Interviewer: The target is caspase recruitment domain-containing protein 17 isoform X1, from Colubridae, or possibly one domain of it: MADKKLGEVRTEFIKRVNKTIIKQLLDELLCVGIMSDEEVEEVNVTDKTQDQARILIDNVRKKGPEASRRFIVFLLDRNAFLAEQLDLQAFTAVMLNLLGSACQKFRKSLT

The starting binder is a nanobody of 122 residues: QVQLQESGGGLVQAGGSLRLSCAASGRTDSVLVMGWFRQAPGKEREFVAAVFWRSGLTYNADSVKGRFTISRDNAKNTVSLQMNSLKPEDTAVYYCAALDLGYGTREFSLYWGQGTQVTVSS

Co-folded model of the target and the binder:
């Protein structure tokens, strides 16, 4: 479960993230509607980077596995180095297999 | 809407090589991941390899590690799968897939190509 995976990497994410990555994640999560303007502002008004990271990752985790999958994919796409430090590549392959299998029903017309 | 077109399939002897290509067109600016799946007769579709479009990170299924290499060409909006040391069990229809951001939604959209046949003879 992607939300469980975020719980597992929470401490390392908070320790390693920088403000640039946080800003990029906030922009993308707002754009797709996972976070509201209010939730983004809560992060933005927080001074210390580590506290911003706590608010951000906990907000996404608490929204469940779908929000958490998007967070993980965004991180892998934006910052390869951090994603490797968190060992997210192997989890993403598992996630893609699950999405591919589930989406076959959605896309049955492909064959 | 993302449209995907595969090419490069065919018949090849065991131990041989093929290179598949997938051209993406349409609204591709929100695509996050592109990759390949395959489906052998009577089996479920399975993951083969993926590349993250911006970062260039790749991941291969264990069954193809060391033999298949996924790569991207930013200028042509294409992803390729180099398949080396092919085995009869690699025989399948290979599908290109694109994982899209799902604009204005919390759900990913997964788009598929039409598929290209790869047949590996003994």
């Amino acid at each position: 479960m992607a939300d469980k995976k975020l719980g597992e990497v929470r401490t390392e994410f908070i320790k390693r993230v920088n403000k640039t990555i946080i800003k990029q994640l906030l922009d993308e999560l707002l754009c797709v509607g996972i976070m509201s303007d209010e939730e983004v502002e809560e992060v933005n008004v927080t001074d210390k980077t580590q506290d911003q990271a706590r608010i951000l990752i906990d907000n996404v985790r608490k929204k469940g596995p779908e929000a958490s999958r998007r967070f993980i994919v965004f991180l892998l796409d934006r910052n390869a180095f951090l994603a490797e430090q968190l060992d997210l590549q192997a989890f993403t392959a598992v996630m893609l297999n699950l999405l591919g299998s589930a989406c076959q029903k959605f896309r049955k017309s492909l064959t | 809407q993302v449209q995907l077109q595969e090419s490069g399939g065919g018949l090849v002897q065991a131990g041989g090589s093929l290179r598949l290509s997938c051209a993406a067109s349409g609204r591709t600016d929100s695509v996050l991941v592109m990759g390949w799946f395959r489906q052998a007769p009577g089996k479920e579709r399975e993951f083969v390899a993926a590349v993250f479009w911006r970062s260039g990170l790749t991941y291969n299924a264990d069954s193809v590690k060391g033999r298949f290499t996924i790569s991207r060409d930013n200028a042509k909006n294409t992803v390729s799968l180099q398949m080396n040391s092919l085995k009869p069990e690699d025989t399948a229809v290979y599908y290109c897939a694109a994982l899209d951001l799902g604009y204005g939604t919390r759900e990913f959209s997964l788009y598929w190509g039409q598929g290209t046949q790869v047949t590996v003879s003994s």

Where do they meet?

Designer: On a mostly helical surface of the target, where charged residues such as R70 and D77 lie among hydrophobic ones such as V73, L76 and L96. The binder uses its CDR loops and part of its framework. Every structure and binding outcome here is a computed prediction, not a measurement. Numbering runs sequentially along each chain, without an antibody scheme.

Interviewer: With the start as our working design, what is the net effect of F108→L?

Designer: Essentially none on predicted binding. In CDR3, the phenylalanine lies against the target's R69, R70 and V73. Leucine keeps only the R70 packing but adds a backbone hydrogen bond to target E66, which may offset the loss. F108 stays.

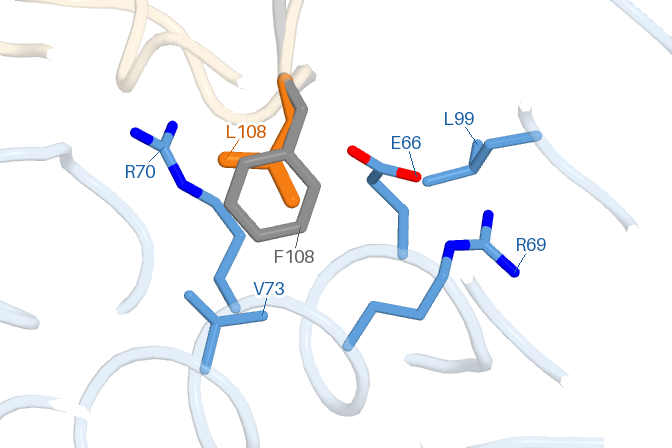
F108→L near target E66, R69, R70 and V73, with the old side chain gray, the new one orange and target residues blue. Here and below, any dashes link polar atoms that lie close in one sampled model; the text follows the consensus of the predictions, so the two can differ.

Interviewer: Summarise the binding consequence of R106→P.

Designer: Reduced binding is predicted. This CDR3 arginine hydrogen-bonds to the backbone of target G33, rests against I34 and makes a backbone hydrogen bond to R70. The proline variant cannot be placed reliably. Proline lacks arginine's hydrogen-bond donors and restricts the backbone, and either could unsettle the loop.

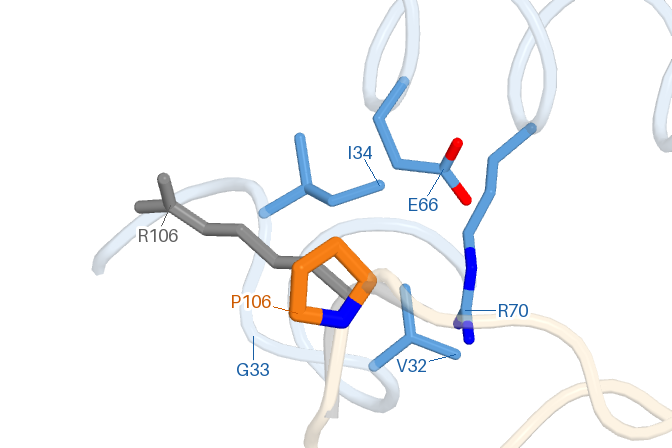
R106→P with target G33, I34 and R70.

Interviewer: What's the verdict on E107→K?

Designer: Unfavourable, with weaker predicted binding. The binder's E107, also in CDR3, makes a backbone hydrogen bond to target R70, and with lysine the binding arrangement becomes uncertain. A positive charge may be unwelcome so near that arginine.

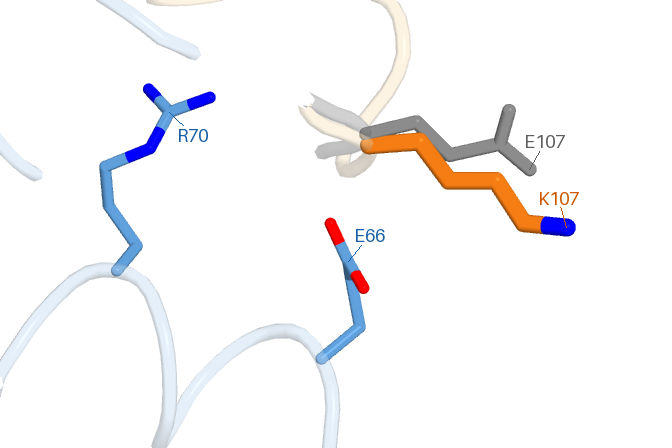
E107→K beside target E66 and R70.

Interviewer: Describe the change in predicted affinity from G104→D.

Designer: Predicted affinity falls. This CDR3 glycine only grazes the target's C31 and V32, and the variant has no dependable pose, so contacts explain little. The loop may need glycine's flexibility or small size.

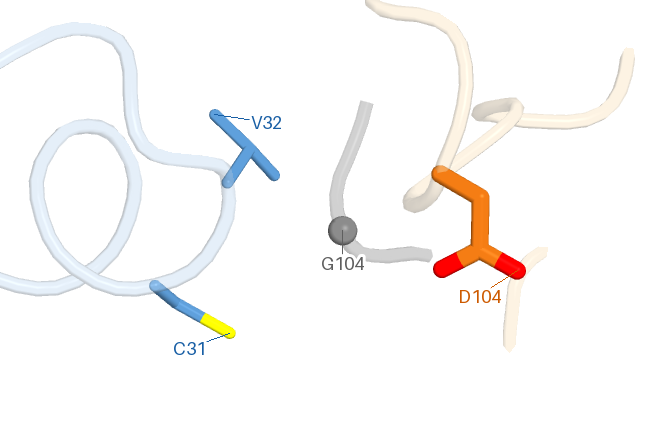
G104→D beside target C31 and V32.

Interviewer: Would S55→W hurt the binder's grip?

Designer: No, binding is expected to hold steady. The CDR2 serine hydrogen-bonds to the backbone of target L76 and D77. Tryptophan bonds to the backbone of D77 and R78 instead and extends the packing from D77 to R78 and A80. However, binder F47 loses its packing against target N97, as does binder F52 against D77. The changes seem to cancel, and serine stays.

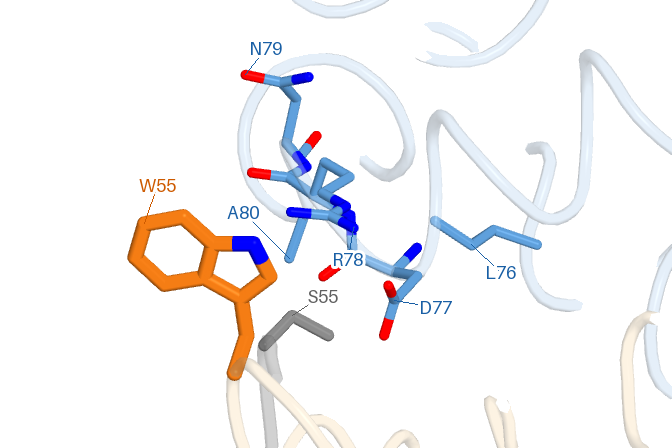
S55→W with target L76, D77, R78 and A80.

Interviewer: What is the net effect of L101→S?

Designer: A net gain in predicted binding. This CDR3 position keeps its backbone hydrogen bond to target R70 but no longer touches V32, and binder F47 stops packing against target N97. Those losses don't explain the gain, though they suggest the leucine's contact is dispensable. This variant becomes the working design.

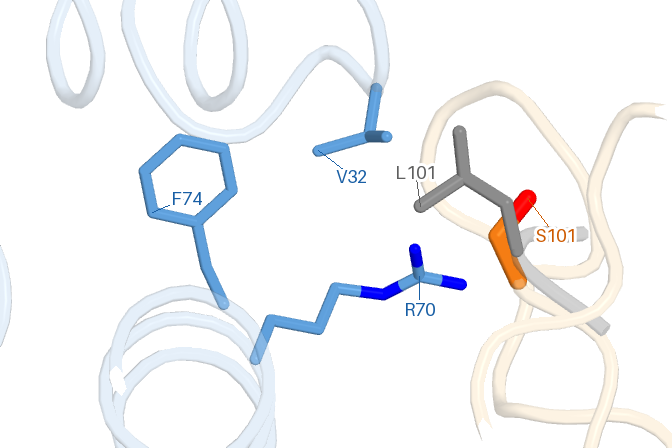
L101→S with target V32, R70 and F74.

Interviewer: Summarise what R54→K does to binding.

Designer: It reduces predicted binding. In CDR2, the arginine lies against target D77 and R78, forming a salt bridge and a backbone hydrogen bond with D77. Lysine preserves the charge, yet the variant has no convincing placement. Arginine's reach and its broad, flat guanidinium group may matter beyond charge alone.

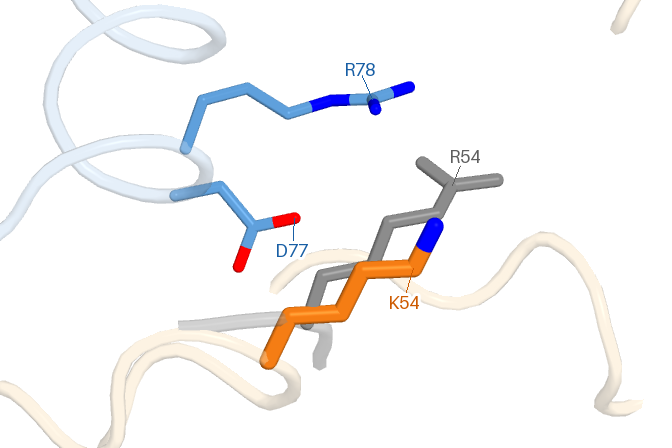
R54→K beside target D77 and R78.

Interviewer: What's the verdict on F108→W?

Designer: Neutral, with predicted binding about the same. The larger ring still rests on target R70 and V73 but trades R69 for L99. Binder Y103 gains packing against target C31, and binder L110 against target G100, while binder S101 loses its backbone hydrogen bond to R70. These changes appear to balance, and the position seems to tolerate hydrophobic side chains of several sizes. The working design keeps F108.

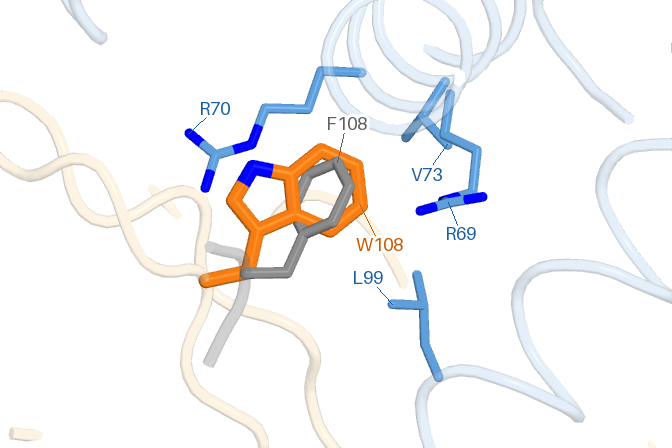
F108→W with target R69, R70, V73 and L99.

Interviewer: How does predicted affinity change with F52→N?

Designer: Predicted affinity falls steeply. This CDR2 ring sits against the target's L76, D77 and T92. With asparagine, the complex cannot be modelled with confidence. A small polar side chain probably cannot cover the surface that the ring does.

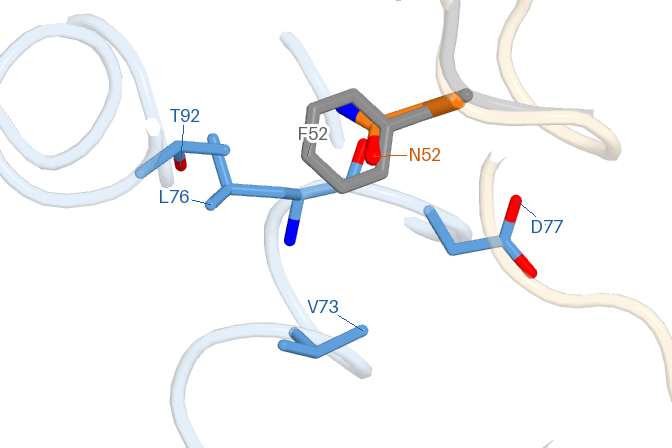
F52→N laid onto the earlier design's pose, with target V73, L76, D77 and T92.

Interviewer: Would L57→E and Y59→I together loosen the binder's hold?

Designer: Yes, the pair is predicted to weaken binding. Both are in CDR2, where L57 contacts the target's L76, A80, E84 and Q89, and Y59 covers Q89, A90 and A93. The variant's pose is uncertain. Glutamate could be repelled by E84, and isoleucine could miss the ring's broad contact, but neither mutation can be blamed separately.

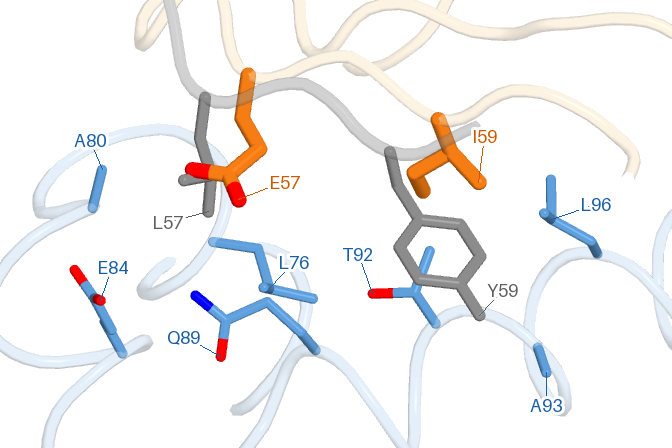
L57→E and Y59→I with target L76, A80, E84, Q89 and A93.

Interviewer: What is the net effect of L110→G?

Designer: Predicted binding is about the same. The CDR3 leucine touches target L99, whereas glycine merely brushes A102 and C103. Other binder residues may compensate, as A97 now meets target L99 and W112 meets C103. Meanwhile, binder L57 loses target E84, and Y59 loses Q89 and A90. The working design keeps leucine.

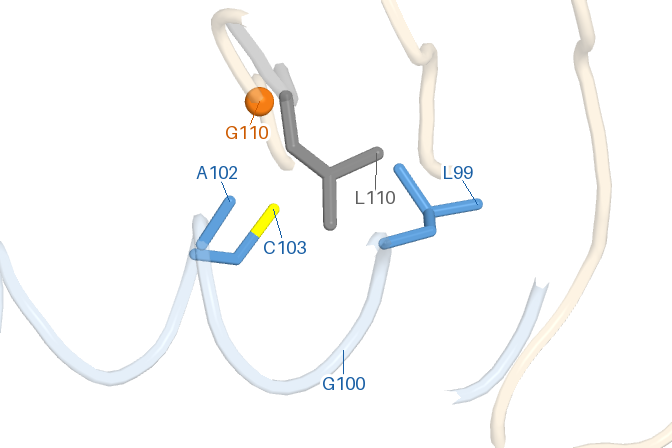
L110→G with target L99, G100, A102 and C103.

Interviewer: Summarise the binding consequence of F52→Y.

Designer: Greatly enhanced binding is predicted. Tyrosine retains the ring's packing against target L76, D77 and T92 and adds a hydrogen bond to T92. Binder L99 loses contact with the target's own L99, but the new bond plausibly outweighs that, since threonine offers both a methyl group to pack against and a hydroxyl to pair with. Y52 joins S101 in the working design.

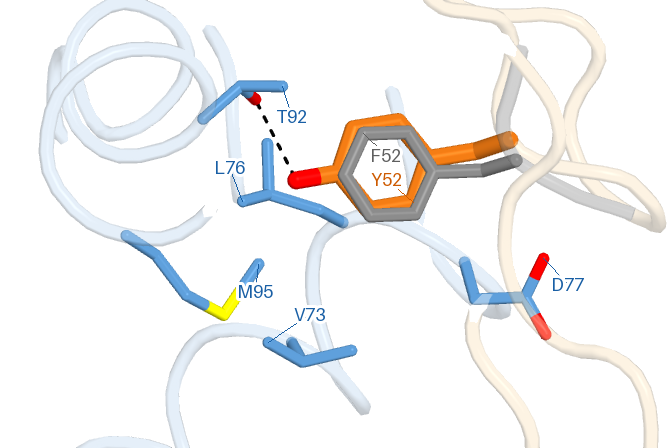
F52→Y among target V73, L76, D77, T92 and M95.

Interviewer: What's the verdict on L32→S?

Designer: Favourable, as predicted binding improves. The CDR1 leucine rests on target V73, while serine only skims V73 and D77. A small polar residue may be easier to accommodate near that aspartate, but the contacts give no clear explanation. S32 is carried forward.

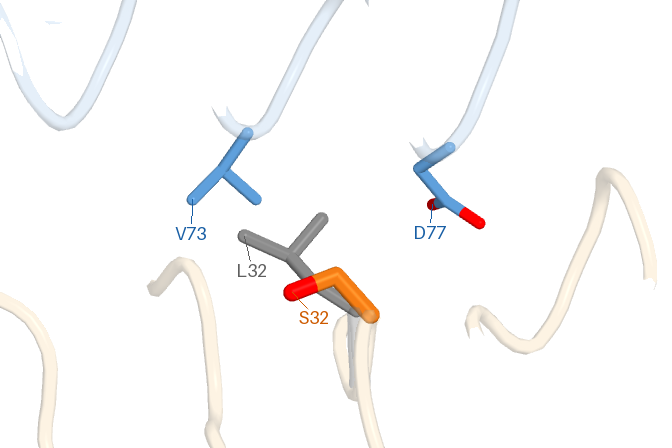
L32→S beside target V73 and D77.

Interviewer: Describe the change in predicted affinity from the reversal Y52→F.

Designer: Predicted affinity falls. Phenylalanine still lies against target L76, D77 and T92, but the hydrogen bond to T92 disappears, along with binder F47's packing on that residue. The side chains differ only by a hydroxyl, which supports the idea that this group supplies tyrosine's advantage. Y52 stays.

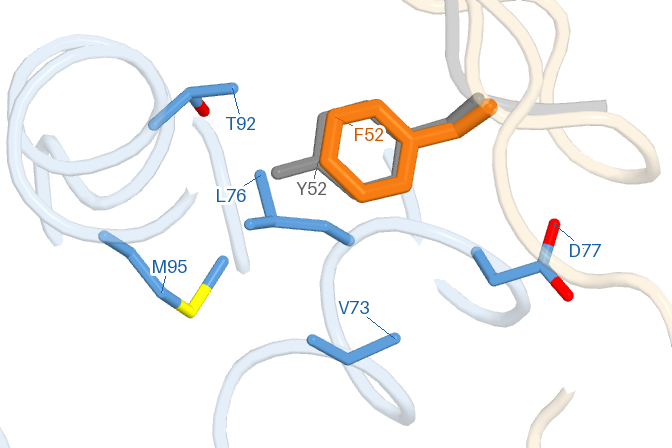
Y52→F with target L76, D77 and T92.

Interviewer: Would S101→K with L110→F hurt the binder's grip?

Designer: No, together they are predicted to improve it. Lysine keeps the backbone hydrogen bond to target R70 and adds a salt bridge to E28, although it also approaches the positive R78. Where leucine touches target L99, phenylalanine spreads across L96, L99, G100 and C103. Binder S55 also gains a backbone hydrogen bond to target D77, and binder E107 reaches target L99. Either mutation or both could be responsible, and both enter the working design.

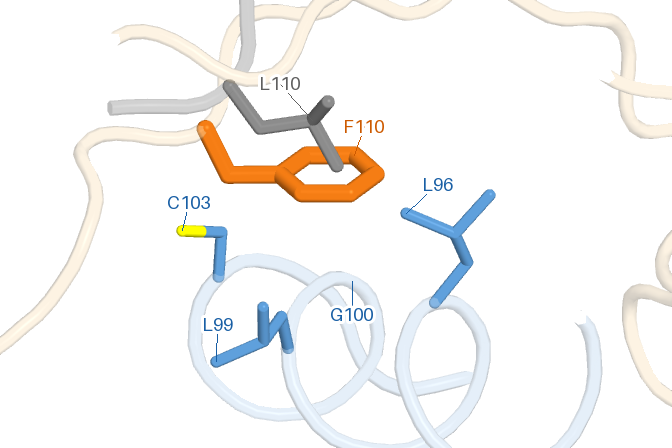
L110→F with target L96, L99, G100 and C103.

Interviewer: What is the net effect of the binder mutation L99→M?

Designer: A net loss in predicted binding. In the working design, this CDR3 leucine meets the target's L96 and L99, while methionine meets V73 and L96. Binder F47 gains a backbone hydrogen bond to target N97, but binder S55 loses one to D77. Both side chains are hydrophobic, so leucine's branched shape may simply fit better. It is retained.

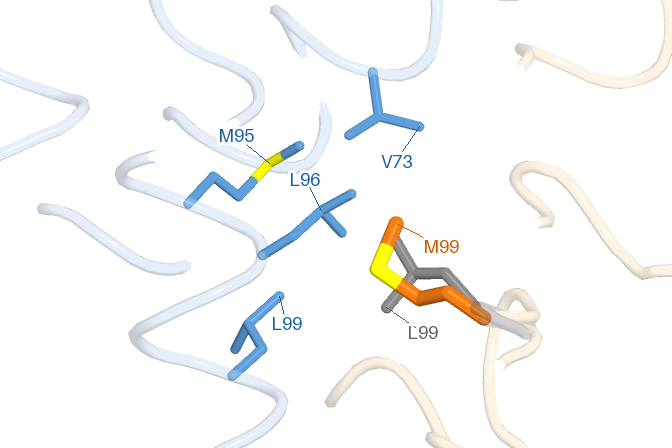
Binder L99→M among target V73, M95, L96 and L99.

Interviewer: Summarise what T105→R does to binding.

Designer: Predicted binding is essentially unaltered. Either residue at this CDR3 position makes a backbone hydrogen bond to target R70, which may be why the swap is tolerated. Binder E107 gains a contact with target E66 without evident benefit, and threonine stays.

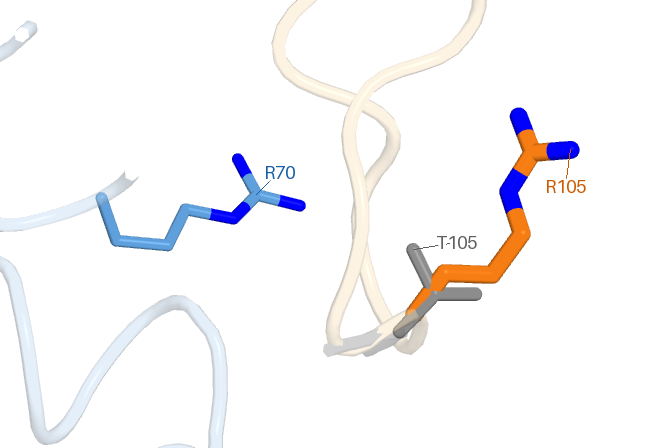
T105→R beside target R70.

Interviewer: Which design comes out best overall?

Designer: The one carrying L32→S, F52→Y, L101→K and L110→F, which is predicted to bind far better than the start and has a confidently modelled interface: QVQLQESGGGLVQAGGSLRLSCAASGRTDSVSVMGWFRQAPGKEREFVAAVYWRSGLTYNADSVKGRFTISRDNAKNTVSLQMNSLKPEDTAVYYCAALDKGYGTREFSFYWGQGTQVTVSS

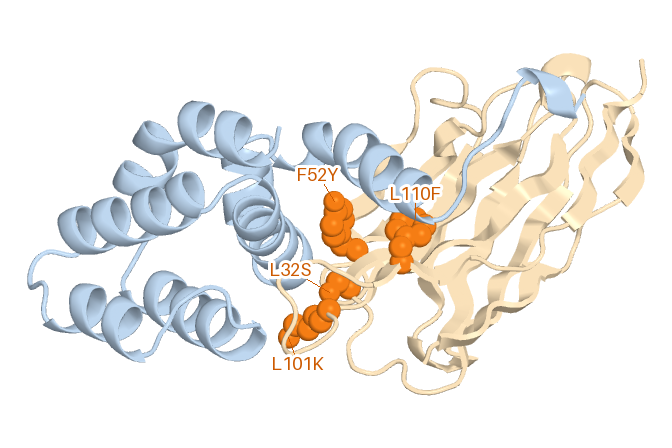
The whole final complex, with the target pale blue, the binder pale orange and side chains that differ from the start as orange spheres.

Interviewer: So what does this target want from a binder?

Designer: The predictions most clearly favour tyrosine at binder position 52, with a ring against target L76 and D77 and a hydroxyl for T92. Around it, they favour arginine at 54 beside target D77, and keeping the binder's L57 and Y59 as a pair.

In CDR3, they favour preserving the backbone hydrogen bonds to target R70, with leucine at 99 against the target's L96 and L99. Lysine at 101, facing target E28, and phenylalanine at 110, covering the target helix from L96 to C103, are supported together. More bulk is not always useful: serine is preferred to leucine at 32 and 101, and tryptophan adds nothing evident at 55 or 108.

The mutations to avoid, on these predictions, are asparagine at 52 above all, then aspartate at 104, proline at 106, charge reversal at 107, and L57→E combined with Y59→I. Even the conservative R54→K and L99→M lower predicted binding, so those positions appear to need a particular shape as well as suitable chemistry.